# A helical minibinder against a DUF4197 domain-containing protein

The binder covers a largely nonpolar helical surface near the N-terminus of its target, a DUF4197 domain-containing protein from Bacteroidota, along with a more polar helical patch bearing threonines and lysines. It is a 69-residue minibinder that meets this surface with two helices.

Target sequence: MKKILILSALILGLNFVSHAQSLLSKVGTAAAASTGFDAASLASGIIGKLTPALSLTPAQKPTVTTIVKDFLVQKATIMATQKTDPAAYQSKFGKLFSGLKSKLGTALTVAQLAKFTSLKPATPSASNVLSQLFY

Starting binder sequence: QHLLDEAEDELDELEEFITDLIPNLINIIKENPNSEAVDQFLDIIREAIEILIKVKAAKKIVKKLKKSQ

A model of the two together, with the target as the first chain:
Amino acid sequence: MKKILILSALILGLNFVSHAQSLLSKVGTAAAASTGFDAASLASGIIGKLTPALSLTPAQKPTVTTIVKDFLVQKATIMATQKTDPAAYQSKFGKLFSGLKSKLGTALTVAQLAKFTSLKPATPSASNVLSQLFY
Amino acid sequence: QHLLDEAEDELDELEEFITDLIPNLINIIKENPNSEAVDQFLDIIREAIEILIKVKAAKKIVKKLKKSQ
């Protein structure tokens, strides 16, 4: 009885997490094809800058990469709003960014998270790939 | 009891994710109606709606189980 209830809860949890990851993967592929916004490639470039800046350990890198990629996939779904309704974009981006910081907080030390916050460019910059996380 | 609370929290997070996602995908299609990716986005929306229906049903079941304790 208890073992069956525990297995049912685990199966439900795994199924829904798998659905969320499947949706994100499909969105990332479609966005890359339609707009050229390649979340996986951008995440790789961003991790190249974050690793030395935060002194990421090899154990942290896969998790941080996934967190950053998932954020970028979600950002891809709202990017068109930036031109058509900048106020709505700012609201939607703020929600995504809060989620990014929360998830990074579970993967990073307090010192690393504080350092991450300090990496925000003063203004958006096409030449600084970290701008994709903050703008 | 603890497992039911965790299941409900996870279902709430997934519901919020999907509920935010669908309008954003619809907006992408509206802004890019001639894109070759429109069919891909429509398929994603269909899948997301199907998952949302299941999530809402699962939340009802979890709420009933919590009441019976």

At the start, binder helix 1 runs past target Ile6, Phe16 and Leu23 and also reaches Thr77, Lys92 and Lys95. Helix 2 follows the target from Phe16 to Ser34. Every structure and effect on binding described here comes from computation, not experiment. Each variant is made from the running best and compared with it.

## 1. F41Y

Note on F41Y: predicted binding goes up. In binder helix 2, Phe41 rests against target Ala30. Tyrosine keeps that contact and adds a hydrogen bond to target Ser34, while binder Glu47 gains one to target Ser22. The likely benefit is a ring that still packs but now offers a hydroxyl to a polar neighbour. F41Y is carried forward.

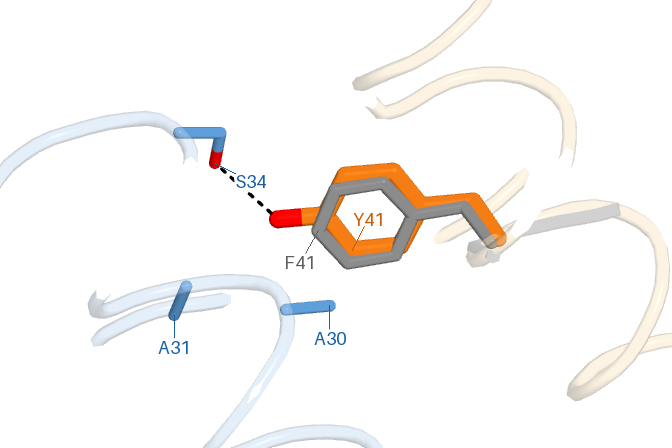
F41Y, with the old side chain in gray, the new one in orange, and target Ala30, Ala31 and Ser34 in blue. In every panel, a dashed line is a polar contact in that particular model; only those that persist from model to model count as bonds in the text.

## 2. Q40F and I51M

Against the running best, Q40F with I51M likely loses on binding, by a wide margin. In helix 2, Gln40 lies against target Ala30, which phenylalanine only grazes. Methionine at 51 keeps target His19 but trades Leu23 for Phe16 and Ala20. Binder Leu14 and Phe17 lose target Ala20, and Phe17 also loses Leu23. Disturbed helix 1 packing may be the cost, but neither replacement is tested alone. Both are dropped.

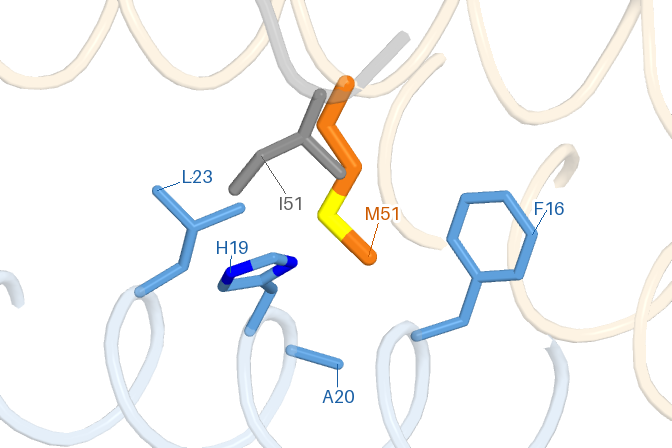
I51M beside target Phe16, His19, Ala20 and Leu23.

## 3. N24L

Predicted binding verdict, N24L in the binder: greatly worsened. Asn24 in helix 1 sits against target Thr77 and Ile78 and hydrogen-bonds to Lys92. The leucine variant cannot be placed reliably on the target. Leucine is similar in size but cannot make that bond, which suggests that polarity matters here. Asn24 stays.

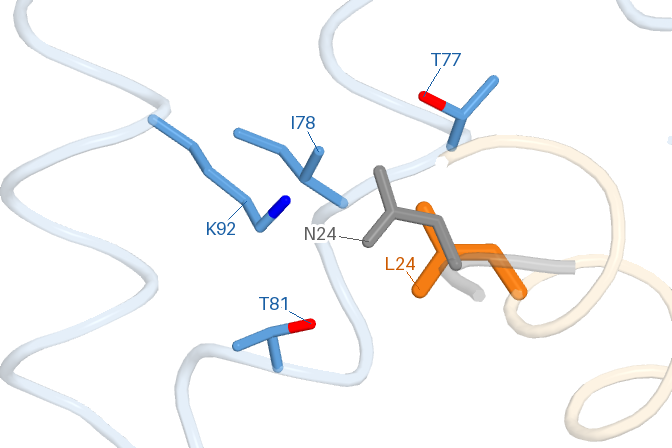
N24L with target Thr77, Ile78, Thr81 and Lys92.

## 4. L21F and E31R

According to the structural model, L21F with E31R sharply decreases binding to the target. In helix 1, Leu21 contacts target Leu23 and Val27, while Glu31 only brushes Ala80 and Thr84. No dependable arrangement of the complex emerges for the variant. A ring may crowd position 21, but the charge reversal at 31 could also contribute. Neither is kept.

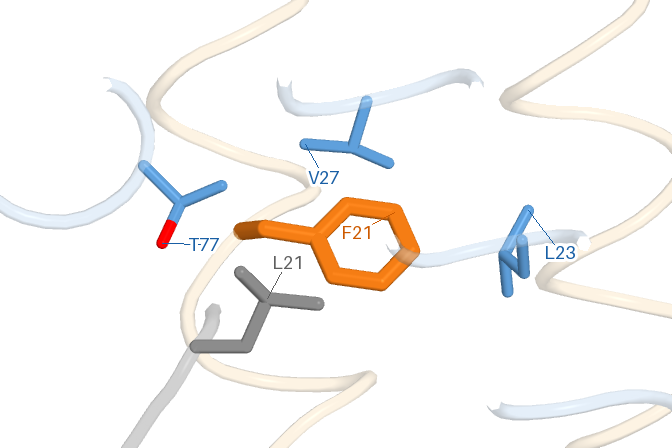
L21F among target Leu23, Val27 and Thr77.

## 5. E16D

The E16D variant is assessed here, and its predicted binding is on par with that of the running best. Glu16 in helix 1 lies along target Lys95 and forms a salt bridge with it. The shorter aspartate keeps the bridge and gives up the packing, which binder Asp20 picks up. Either acid appears adequate, and Glu16 remains.

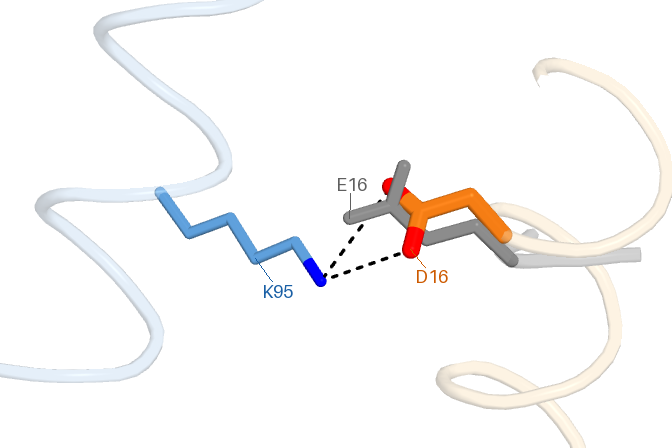
E16D next to target Lys95.

## 6. F17M and I51F

Annotation for the binder: F17M with I51F is predicted to make it bind the target better. Phe17 in helix 1 touches target Ala20, Leu23, Leu24 and Gln74, whereas methionine retains only Leu24. In helix 2, position 51 goes from contacting target His19 and Leu23 to covering Phe16, His19 and Ala20.

Binder Glu10 gains target Val17, although Leu14 loses target Ala20, Ile18 loses Leu23 and Glu47 loses its bond to Ser22. The new ring may suit the aromatic patch while flexible methionine makes room for it, but their contributions are not separated. Both are carried forward.

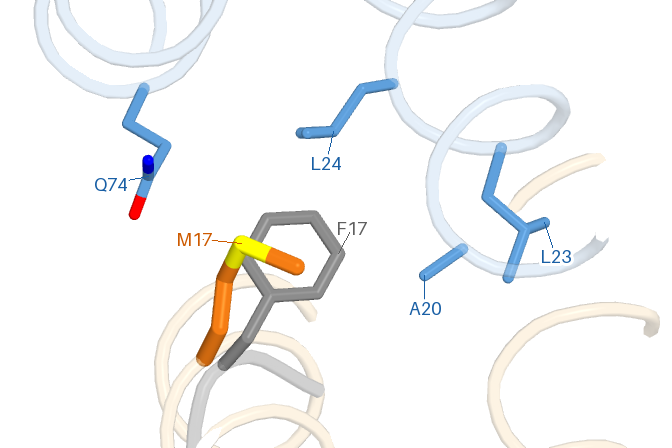
F17M with target Ala20, Leu23, Leu24 and Gln74.

## 7. L4R and F51P

Note on L4R with F51P: computed binding goes down steeply. Position 4 in helix 1 remains marginal, grazing target Ile6 instead of Ala9. Proline at 51 keeps target His19 but loses Phe16 and Ala20, and among other changes binder Glu47 loses target Leu23. Removing the ring and putting proline within helix 2 is the likelier cause, though arginine may share the blame. Both are dropped.

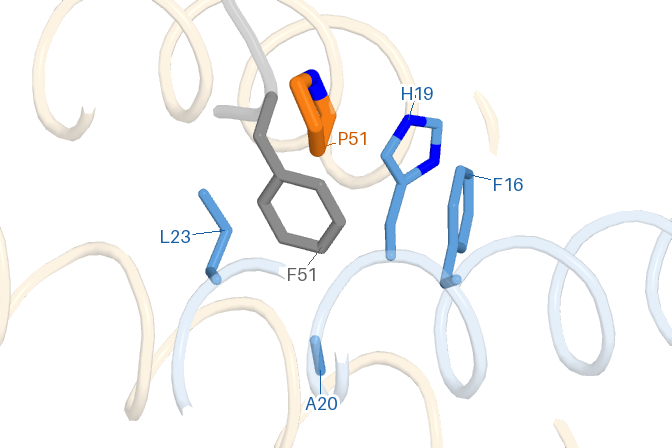
F51P facing target Phe16, His19, Ala20 and Leu23.

## 8. L3P and A7L

Against the running best, L3P with A7L likely wins on binding. At the start of helix 1, Leu3 only skims target Ile6, whereas proline settles against it. Ala7 has no stable partner, but leucine reaches target Ala9 and Leu12. Binder Leu4 gains target Leu5 and Glu10 gains Gly13, while binder Lys54 and Leu65 lose Phe16 and Leu5, respectively.

Leucine plausibly fills nonpolar space that alanine leaves empty, and proline is generally tolerated in a helix's first turn. The pair shares the credit and is carried forward.

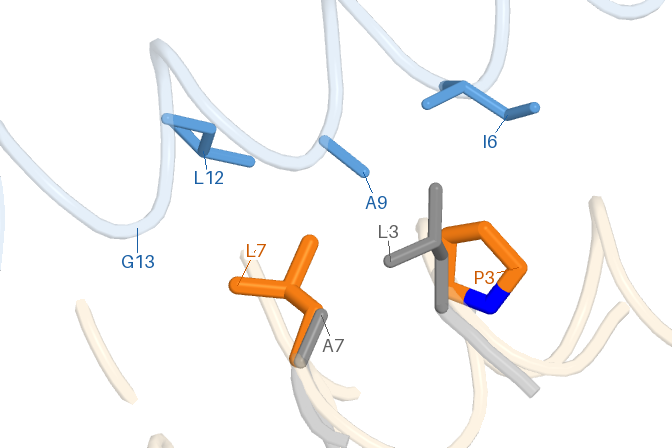
A7L and L3P along target Ile6, Ala9, Leu12 and Gly13.

## 9. I28F and F51I

Predicted binding verdict, I28F and F51I in the binder: much worse. Position 28 in helix 1 leaves target Thr77 for Thr35. Isoleucine at 51 returns to target His19 and Leu23, giving up Phe16 and Ala20. Binder Lys54 and Leu14 pick those up, apparently without making good the loss. The result fits a preference for Phe51, but the extra bulk at 28 could also explain it. Neither is kept.

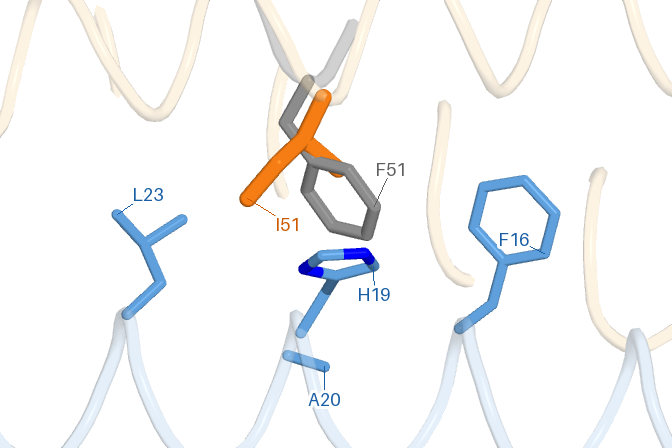
F51I beside target Phe16, His19, Ala20 and Leu23.

## 10. Y41Q

According to the structural model, Y41Q greatly decreases binding to the target. Glutamine in helix 2 still hydrogen-bonds to target Ser34, but both it and binder Gln40 lose contact with target Ala30. New helix 1 contacts with target Gln74 and Thr77 do not compensate. Taken with F41Y, this suggests that the position works best with both ring packing and a hydrogen bond. Tyr41 stays.

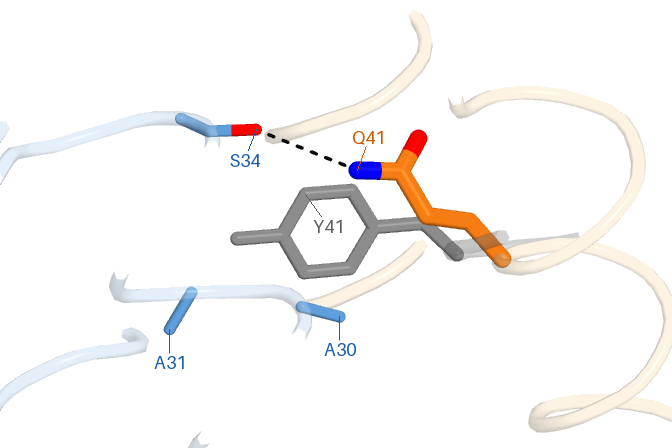
Y41Q with target Ala30, Ala31 and Ser34.

## 11. E13F and I44M

For the variant with E13F and I44M, modelled binding is far weaker than that of the running best. Glu13 in helix 1 forms a salt bridge with target Lys103, while phenylalanine leans on Lys95 instead. Methionine at 44 in helix 2 keeps isoleucine's partners, target Lys26 and Val27. The binder shifts, and its N-terminal residues change partners. The lost charge pair is a plausible cause, though it is not isolated. Both are dropped.

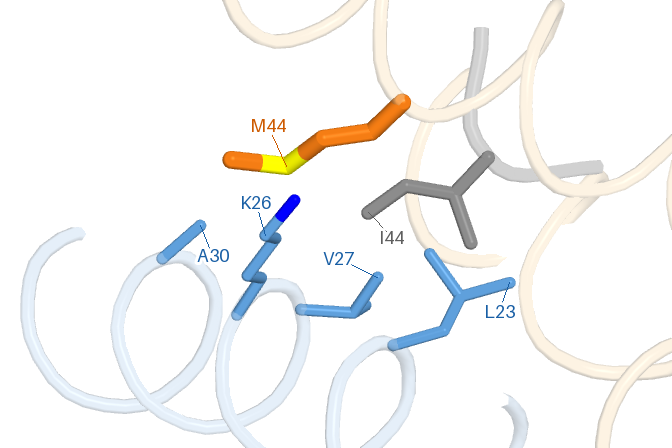
I44M among target Leu23, Lys26, Val27 and Ala30.

## 12. L7A and M17F

Annotation for the binder: L7A with M17F is expected to make it bind the target worse. Both restore starting residues in helix 1. Alanine loses target Ala9 and Leu12, while phenylalanine keeps Leu24 and adds Gln74. Binder Leu21 also gains target Leu23 and Val27. A decline despite these gains points to the value of Leu7, although Phe17 might also fit poorly alongside binder Phe51. Leu7 and Met17 stay.

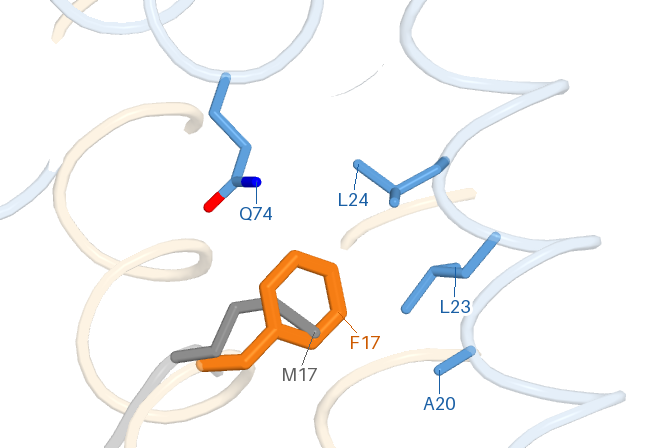
M17F near target Ala20, Leu23, Leu24 and Gln74.

## 13. E36P

Note on E36P: predicted binding stays put. Position 36 lies in a binder loop, and neither residue makes lasting contact with the target. Proline is probably tolerated because it removes no interaction and interrupts no helix. The running best keeps Glu36.

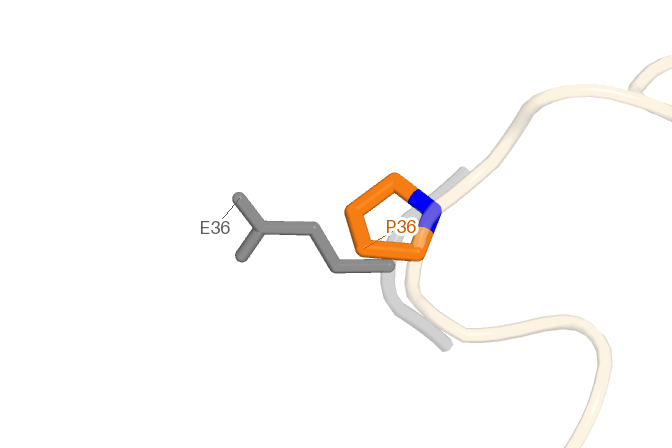
E36P, with no target residue close enough to be drawn.

## 14. E10L and E31A

Against the running best, E10L with E31A likely ties on binding. In helix 1, leucine covers target Gly13 and Val17 just as Glu10 does, which suggests that glutamate's carbon chain already supplies the packing. Alanine at 31 gives up only a faint touch on target Ala80 and Thr84. Binder Asn24 gains a hydrogen bond to target Thr77, with no clear net benefit. Neither replacement is adopted.

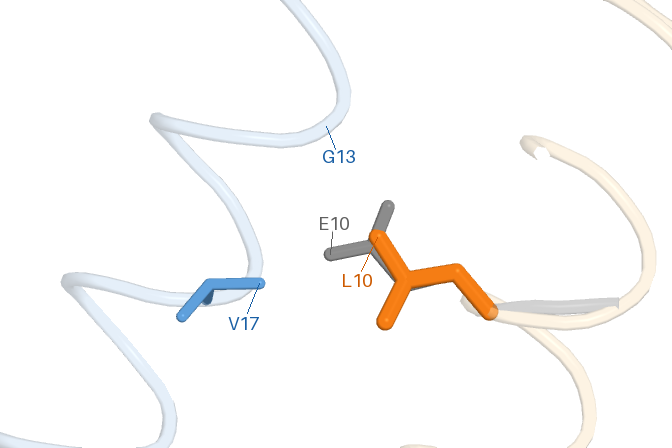
E10L against target Gly13 and Val17.

## 15. L14Y and N24D

Computed binding verdict, L14Y and N24D in the binder: worsened. In helix 1, Leu14 rests on target Phe16. Tyrosine leaves it for Val17, Ala20, Gln21 and Leu24, and hydrogen-bonds to Gln21 and Asp70. Aspartate at binder position 24 keeps target Thr77 and Ile78 and forms a salt bridge with Lys92.

These richer contacts do not explain the decline. Losing Phe16 or stripping water from polar groups may outweigh them. Both replacements are dropped.

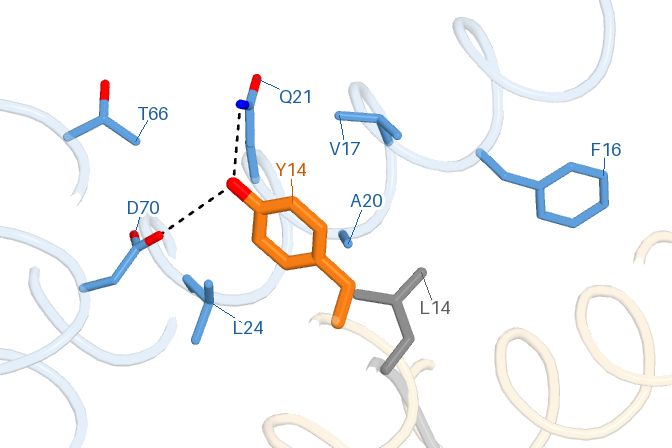
L14Y with target Phe16, Val17, Ala20, Gln21, Leu24, Thr66 and Asp70.

## 16. E47Y

According to the structural model, E47Y strongly decreases binding to the target. Glu47 in helix 2 lies against target Leu23 and Lys26, hydrogen-bonds to His19 and forms a salt bridge with Lys26. Tyrosine preserves only the packing. The binder shifts, and helix 1 loses contacts with target Leu5, Gly13 and Val17, so the acid may help hold the whole binder in register. Glu47 stays.

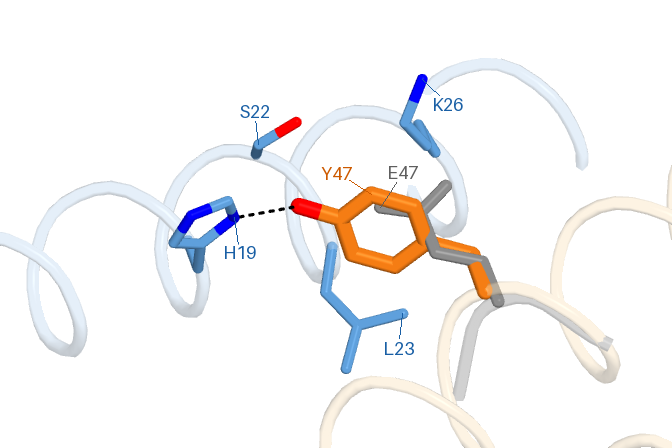
E47Y beside target His19, Ser22, Leu23 and Lys26.

## 17. E47F

For the E47F variant, predicted binding is far weaker than that of the running best. Phenylalanine can replace neither glutamate's hydrogen bond to target His19 nor its salt bridge with Lys26, and the model finds no trustworthy placement for the binder. Together with E47Y, this suggests that an aromatic ring cannot stand in for the carboxylate. Glu47 is retained.

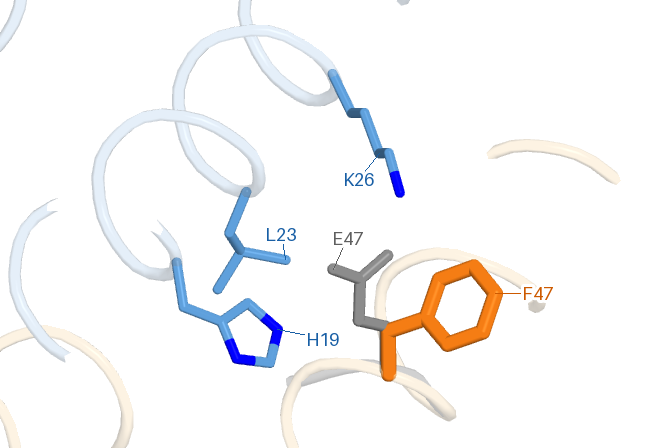
E47F laid onto the earlier design's pose, with target His19, Leu23 and Lys26.

## The overall best design

The best design carries L3P, A7L, F17M, F41Y and I51F. It is predicted to bind far better than the start, and its interface is modelled with confidence.

Final binder sequence: QHPLDELEDELDELEEMITDLIPNLINIIKENPNSEAVDQYLDIIREAIEFLIKVKAAKKIVKKLKKSQ

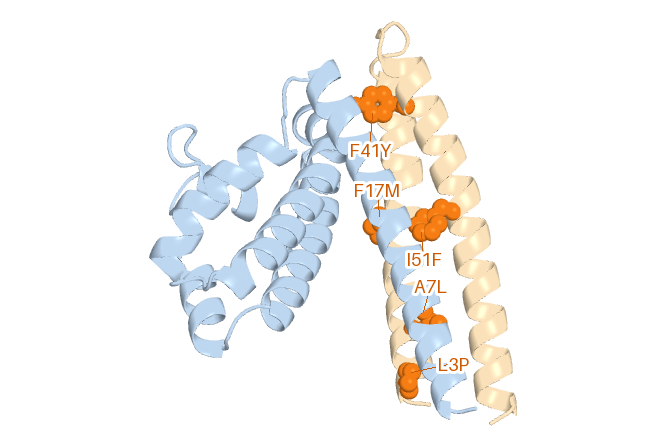
The whole final complex, with the target in pale blue, the binder in pale orange and side chains that differ from the start as orange spheres.

## What this target wants from a binder

The predictions favor nonpolar cover along the target's N-terminal helical surface. Binder Pro3 and Leu7 meet target Ile6, Ala9 and Leu12, binder Leu11, Leu14, Phe51 and Val55 surround target Phe16, and binder Met17 meets target Leu24. The support for Pro3 with Leu7, and for flexible Met17 with aromatic Phe51, comes from paired replacements.

Single replacements give the clearest preferences. Binder position 41 favors tyrosine, with a ring for target Ala30 and a hydroxyl for Ser34. Position 47 favors glutamate facing target His19 and Lys26, and position 24 favors polar asparagine beside target Lys92. Acids at binder positions 13, 16 and 20 pair with target Lys103 and Lys95, and either length serves at 16. Positions 10, 31 and 36 appear more forgiving.

The predictions argue against aromatic rings at 47, leucine at 24 and loss of the ring at 41. Less directly, they caution against proline within helix 2 and new rings at 13, 14, 21, 28 or 40. Overall, they favor adding packing where there is room while keeping the polar anchors intact.